The target is an EfeO-type cupredoxin-like domain-containing protein: MFKLLVPLLFIALQAHAADNEIQLVIRDHRFSPAEVRVPAGQKIKLQIHNQDATPEEFESHELNREKVIPGGAKATIYIGPLKAGRYPFFGEFNEKTARGVVIAE

The starting binder is a nanobody, numbered sequentially along its chain: QWQLVESGGGLVQAGGSLRLSCTASGFDFSEVYFGWYRQTAGNEREWVAFIYKDGEALYADSVKGRFTISRDNAKNTVYLQMNSLKPEDTAVYYCAAAEPKNPKFREYWGQGTPVTVSS

Structure prediction before any mutation:
């Protein structure tokens, strides 16, 4: 009786960043990713790295957050716990391009 | 007349310490954010440290734990305490003031103070 053994070596071990810790980059006057998905009901640590040489801001009325991030700087912003929904944010220095949304689900 | 004047630079041995000062005049010191940047020959200026109006501080990874930025509103002065200096810290150090919501105050820079760290 032959046993079918499926080798586990083909399952890539995915390194999971903590779901409550999110990296956000500012480059070319844009946030990346522009859509930030977070678990609802949890406190979230946003780590923001401004890779532009000029200052930018993370601003959101819905998240009640406003923080200047100098060119080259890294800053931490805590948000939530959030109920499920969409929470827009923008950079006041470059409002046309520096935009995004936190999606709590 | 907006002025930022850096001082305190010089020559120091690796492992040593220096304290840079930045004296500001011509604007409301309490209403601006301050930063220290540095520039090595042939490279762009690099952010080193930043201090918010309320005293919260941010640091580049390369200096975290070794450098401390502080402000003294009574003296209109920002400091950069530099400890455990390395040859890689050799640069011209610039104080900068920023008020992001007021473009007229963006990118005000001092003249720079040179720091040399010898091995």
């Amino acid at each position: 009786m032959f046993k079918l053994l499926v080798p586990l070596l083909f399952i890539a071990l995915q390194a999971h960043a903590a779901d409550n810790e999110i990296q956000l980059v500012i480059r070319d006057h844009r946030f990346s990713p522009a859509e930030v998905r977070v678990p609802a009901g949890q406190k979230i640590k946003l780590q923001i790295h401004n890779q532009d040489a000029t200052p930018e801001e993370f601003e959101s009325h819905e998240l009640n957050r406003e923080k200047v991030i100098p060119g080259g700087a890294k800053a931490t912003i805590y948000i939530g716990p959030l109920k499920a929904g969409r929470y827009p944010f923008f950079g006041e220095f470059n409002e046309k391009t520096a935009r995004g949304v936190v999606i709590a689900e | 007349q907006w002025q930022l004047v850096e001082s305190g630079g010089g020559l120091v041995q690796a492992g040593g310490s220096l304290r840079l000062s930045c004296t500001a005049s011509g604007f409301d010191f309490s209403e601006v954010y301050f930063g220290w940047y540095r520039q090595t020959a042939g490279n762009e200026r690099e952010w080193v440290a930043f201090i918010y109006k309320d005293g919260e501080a941010l640091y580049a990874d390369s200096v975290k734990g070794r450098f401390t930025i502080s402000r003294d509103n009574a003296k209109n002065t920002v400091y950069l305490q530099m400890n455990s200096l390395k040859p890689e810290d050799t640069a011209v150090y610039y104080c900068a003031a920023a008020e992001p919501k007021n473009p007229k105050f963006r990118e005000y820079w001092g003249q720079g103070t040179p720091v040399t760290v010898s091995s």

All structures and binding effects described here are predicted by computation, and none has been measured.

The first variant carries D28I in the binder's CDR1, and predicted binding is essentially unchanged. Neither aspartate nor isoleucine keeps in contact with the target, which probably makes the charge here unimportant. Elsewhere, binder F105 gains packing against target P55, while binder K101 loses its salt bridge to target E66. The starting design remains the parent, the design to which further changes are made.

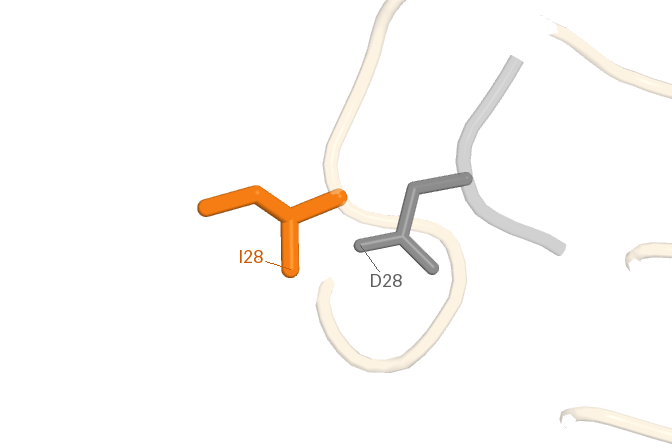
D28I, with the old side chain gray and the new one orange; target residues, blue in close-ups, are too distant to appear. Each close-up shows one of several predicted models, with close polar atoms joined by dashes; a bond that most other predictions lack is treated as absent in the text.

With E56A and L58I together, the binder ranks lower. In the parent, E56 of CDR2 forms a salt bridge with target K67, and L58 grazes target P70, K74 and A75. Alanine cannot keep that charge pair, but the variant has no reliable modelled position, and the two changes cannot be judged separately.

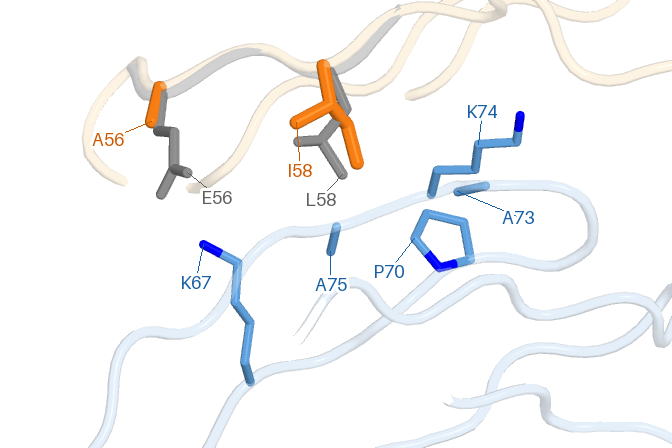
E56A and L58I laid onto the parent's pose, beside target K67, P70, K74 and A75.

Combining F50I with E56D reduces predicted binding and leaves the binder's placement uncertain. The parent's F50 rests against target P70, a common pairing of an aromatic ring with proline. Isoleucine removes the ring, while aspartate keeps the charge but has less reach toward target K67. Either could contribute.

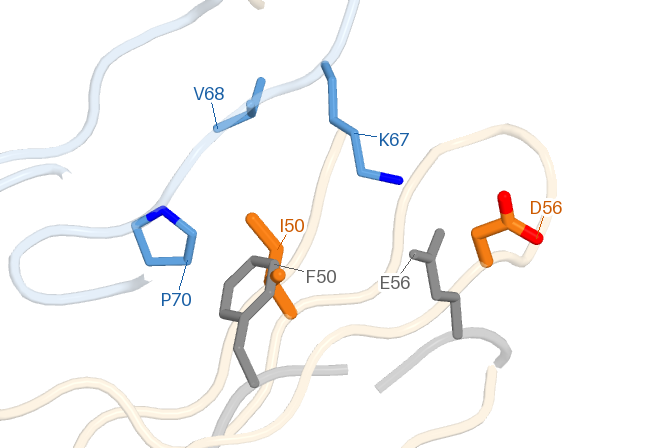
F50I and E56D with target K67, V68 and P70.

The variant with Y52D and L58I is predicted to bind worse. Binder Y52 lies against target K67 and V68 and hydrogen-bonds to the V68 backbone. Aspartate probably lacks the length and surface to do both, though no dependable pose emerges and L58I may share the responsibility.

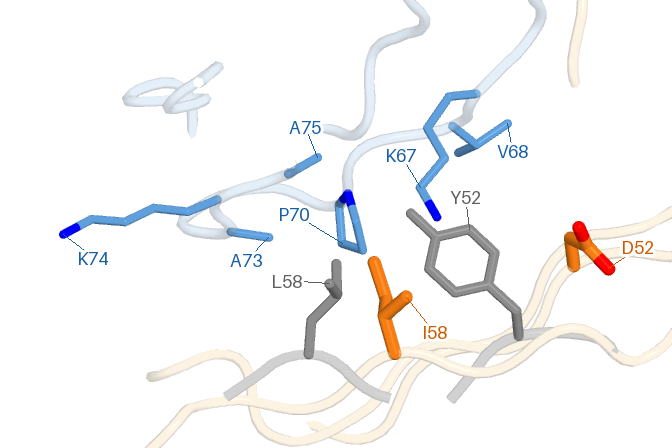
Y52D and L58I near target K67, V68, P70 and A75.

F50D paired with E107A also ranks lower, with no clear binding geometry. A carboxylate replaces the ring against nonpolar target P70, where shedding its water would be costly. Binder E107, in CDR3, only brushes target T54 in the parent, but its part in the decline is not isolated.

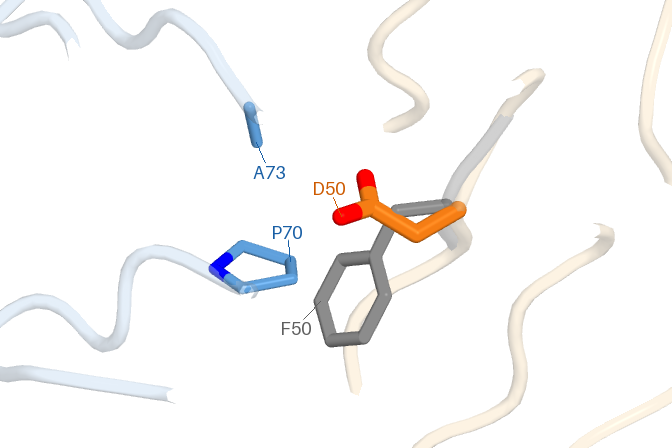
F50D superimposed on the parent's pose, with target P70 and A73.

When P100I is made in CDR3, the modelled interface improves, and this variant becomes the parent. Isoleucine meets the same target residues as proline, V68 and F93, but the binder shifts: its F105 reaches target P55 and its K101 parts from target E66. A branched side chain and a freer backbone may fit this hydrophobic patch better. The same exchange of contacts accompanies D28I without benefit, so it is unlikely to be the whole explanation.

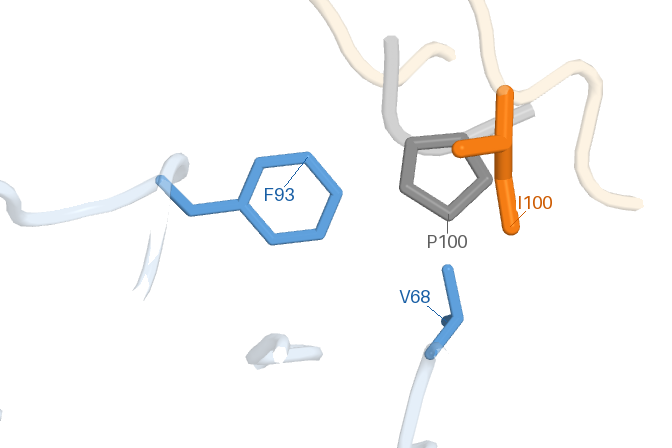
P100I beside target V68 and F93.

Y52L sharply reduces predicted binding. The parent's tyrosine contacts target K67 and hydrogen-bonds to the backbone of target V68, whereas the leucine variant cannot be placed with confidence. Leucine has neither ring nor hydroxyl, so hydrophobicity alone appears insufficient here.

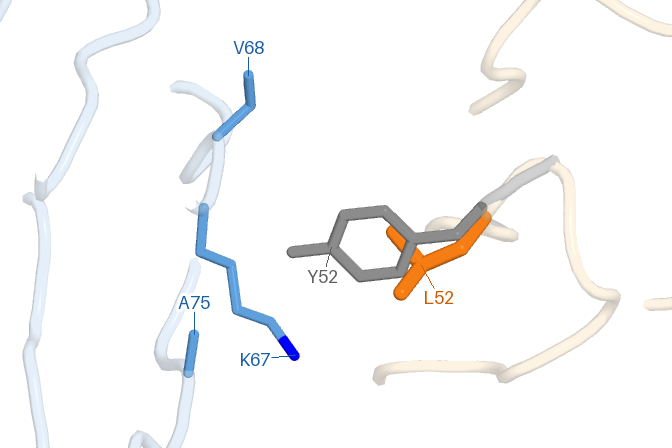
Y52L laid onto the parent's pose, with target K67, V68 and A75.

With F50L alone, the modelled interaction gets much weaker. The parent's ring packing against target P70 gives way to an unresolved pose. A flat aromatic face probably complements the proline in a way that a branched aliphatic group cannot.

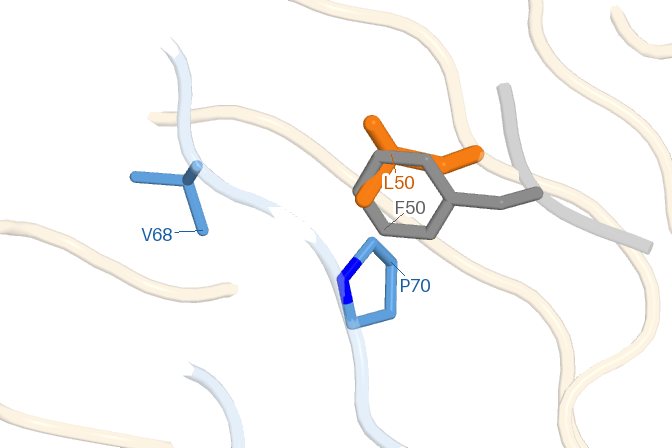
F50L next to target V68 and P70.

D28I together with P103K ranks higher, and both changes are carried forward. Binder position 28 still makes no lasting contact. In CDR3, P103 only skims target E92 and F93, whereas lysine lies along E92 and forms a salt bridge with target E95. Binder F105 also takes over from I100 at target V68, and binder Y37 loses a hydrogen bond to the target G71 backbone. Since D28I alone is neutral in the starting design, the positive charge beside these acidic residues is the likelier source of the gain.

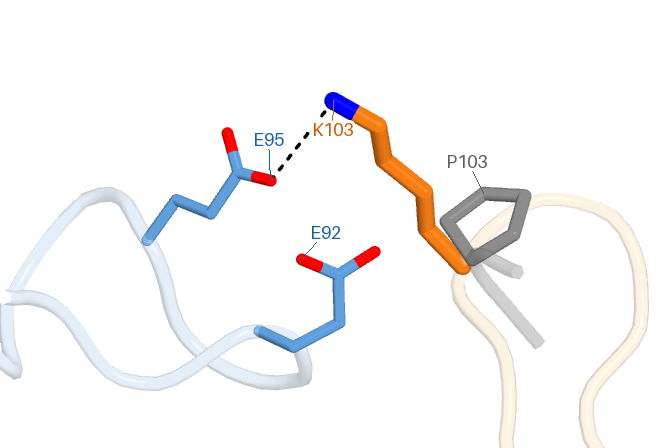
P103K with target E92 and E95.

The modelled interface deteriorates when F50Y and I100V are combined. Binder position 50 still meets target P70, and position 100 still meets target F93, so the contacts do not explain the result. The added hydroxyl, the smaller aliphatic group or both may fit less well.

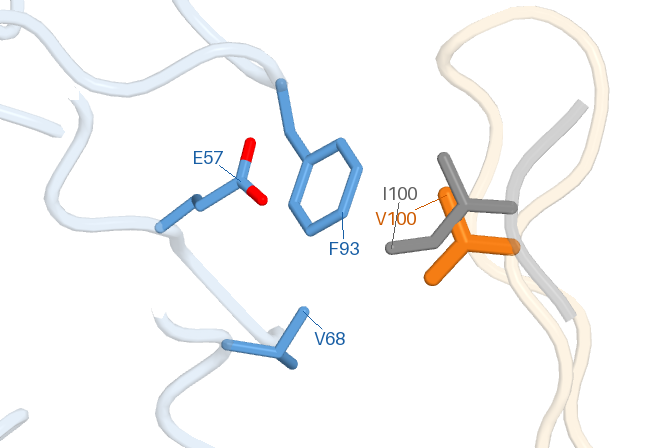
I100V among target E57, V68 and F93.

L58T, in CDR2, is predicted to bind worse. Leucine's packing against target A75 is replaced by contact with target K74 and a hydrogen bond to its backbone, while binder I100 regains target V68. A new hydrogen bond must repay the cost of taking polar groups out of water, and here it apparently does not make up for the lost nonpolar contact.

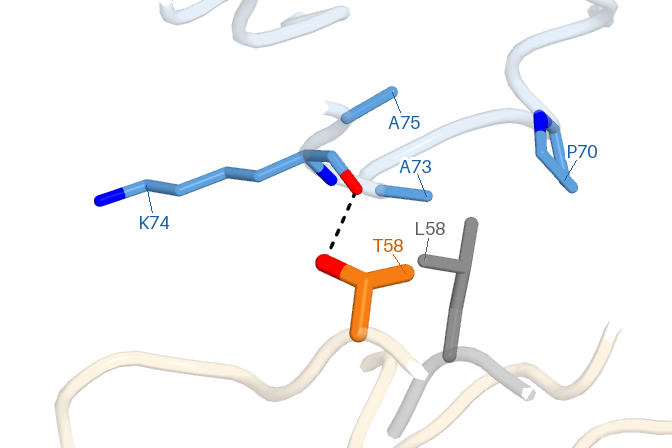
L58T beside target P70, A73, K74 and A75.

Introducing L58Y and I100Y together greatly reduces predicted binding, and no convincing pose remains. In the parent, these aliphatic side chains touch target A75 and F93, respectively. Tyrosine may be too bulky or too polar at either site.

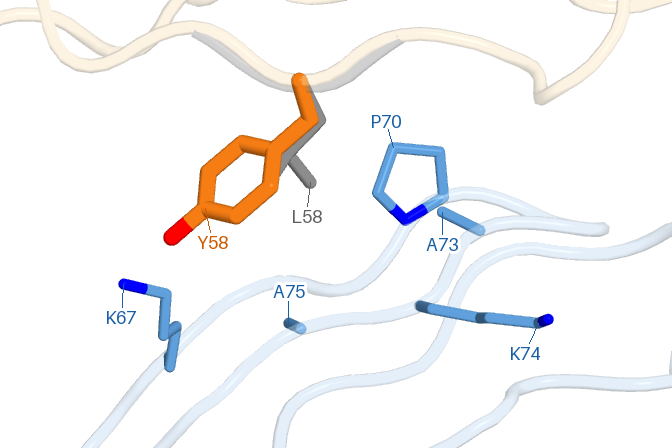
L58Y overlaid on the parent's pose, near target K67, P70, K74 and A75.

The K103N variant ranks far lower. Asparagine still lies against target E92, but the salt bridge to target E95 is gone. This single change suggests that the value of binder K103 lies chiefly in its charge and reach.

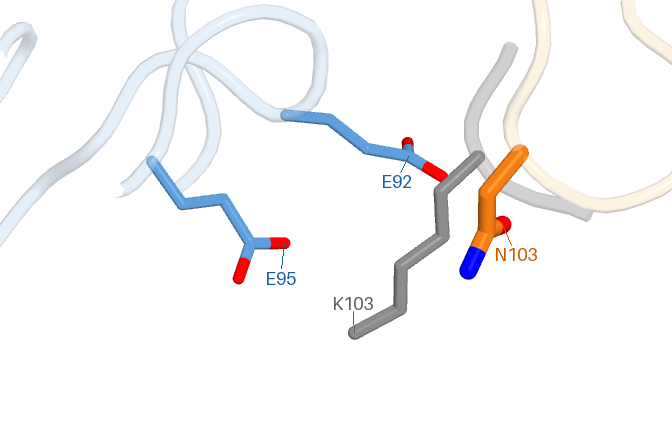
K103N with target E92 and E95.

Predicted binding is improved by F105W in CDR3, which joins the parent. Tryptophan contacts target P55, V68 and F93, just as phenylalanine does. No new partner accounts for the gain, but the larger ring may cover the same nonpolar surface more fully.

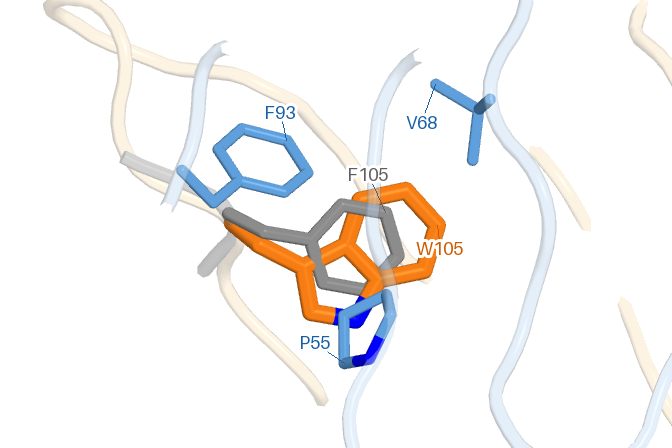
F105W against target P55, V68 and F93.

F50W makes the modelled interaction weaker. Contact with target P70 persists, binder Y37 recovers its hydrogen bond to target G71, and binder W47 reaches target K74. However, binder I100 loses target F93. The larger ring may alter how the nanobody sits, favoring the framework at the expense of CDR3.

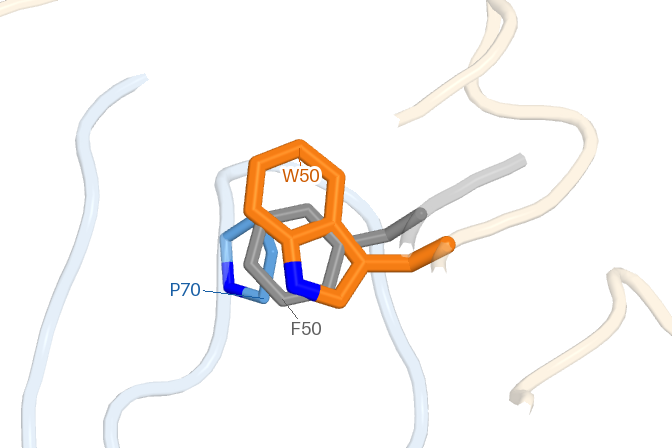
F50W beside target P70.

A variant bearing F50Y and Y52K is predicted to bind far worse and has no well-defined placement. Position 50 keeps a ring of the kind that meets target P70, but lysine at 52 would put a positive charge beside target K67 and remove the tyrosine that bonds to the target V68 backbone. This fits the other losses at binder position 52, although F50Y may contribute.

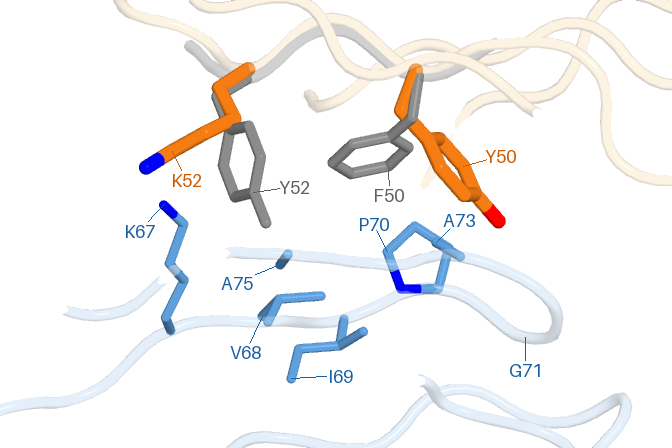
F50Y and Y52K laid onto the parent's pose, with target residues including K67, V68 and P70.

With A98L in CDR3, the modelled interface improves greatly, and the variant becomes the parent. Alanine makes no sustained contact, whereas leucine reaches target P55. Around it, binder W105 trades target V68 for T54, binder I100 regains V68, and binder Y37 hydrogen-bonds to the target G71 backbone. Leucine seems to fill unused space and let its neighbors settle more snugly.

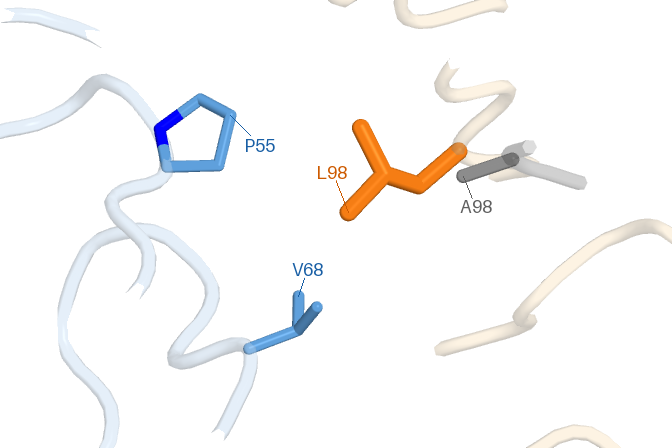
A98L with target P55 and V68.

K104M leaves predicted binding about the same and is not retained. The binder's lysine makes only glancing contact with target F93, and methionine makes none that lasts. This CDR3 side chain appears to contribute little, despite lying between K103 and W105.

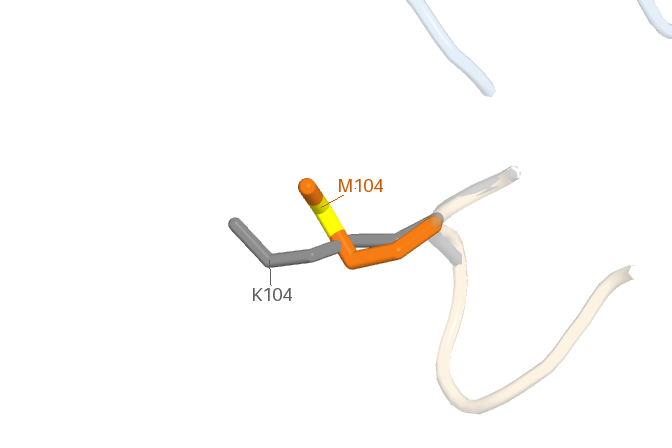
K104M, with no target residue near enough to be drawn.

Y33F, in CDR1, ranks level with the parent, so tyrosine stays. Both rings rest against target V68, which suggests that the hydroxyl is dispensable here.

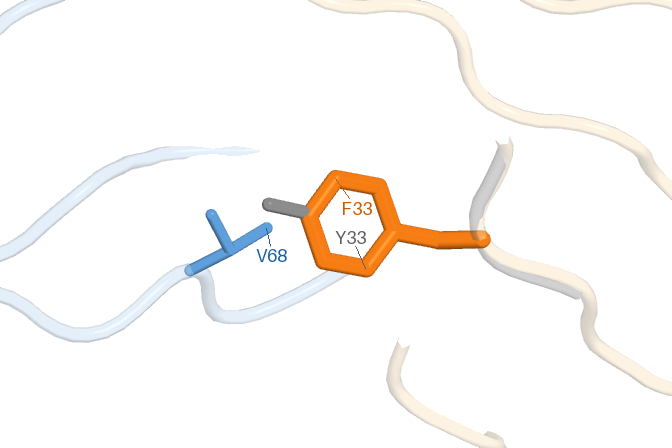
Y33F next to target V68.

The best design carries D28I, A98L, P100I, P103K and F105W, has a confidently predicted interface and ranks far higher than the start: QWQLVESGGGLVQAGGSLRLSCTASGFIFSEVYFGWYRQTAGNEREWVAFIYKDGEALYADSVKGRFTISRDNAKNTVYLQMNSLKPEDTAVYYCAALEIKNKKWREYWGQGTPVTVSS

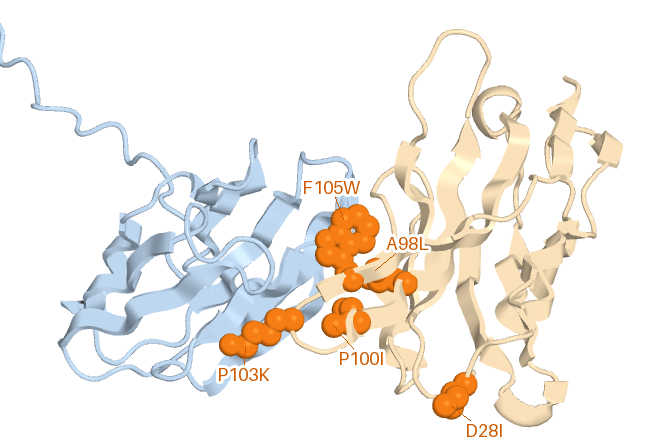
The final complex, with the target pale blue, the binder pale orange and the side chains that differ from the start as orange spheres.

The predictions favor a binder that covers the target's nonpolar P55, V68 and F93 with well-fitted hydrophobic side chains from CDR3: leucine at 98, isoleucine at 100 and tryptophan at 105, supported by an aromatic ring at 33 in CDR1. They also favor a long, positive side chain at binder position 103, where lysine pairs with target E95.

In CDR2, the preferred residues are phenylalanine at 50 against target P70, tyrosine at 52 against target K67 and the V68 backbone, and leucine at 58 against target A75. Binder E56 and D61 pair with target K67 and K74, while framework Y37 and W47 engage target G71 to A73, although none of these is changed in isolation. Binder positions 28 and 104 appear tolerant.

The predictions argue against replacing binder Y52, making position 50 aliphatic or larger, exchanging leucine for polar threonine at 58, placing tyrosines at both 58 and 100, or removing the charge at 103.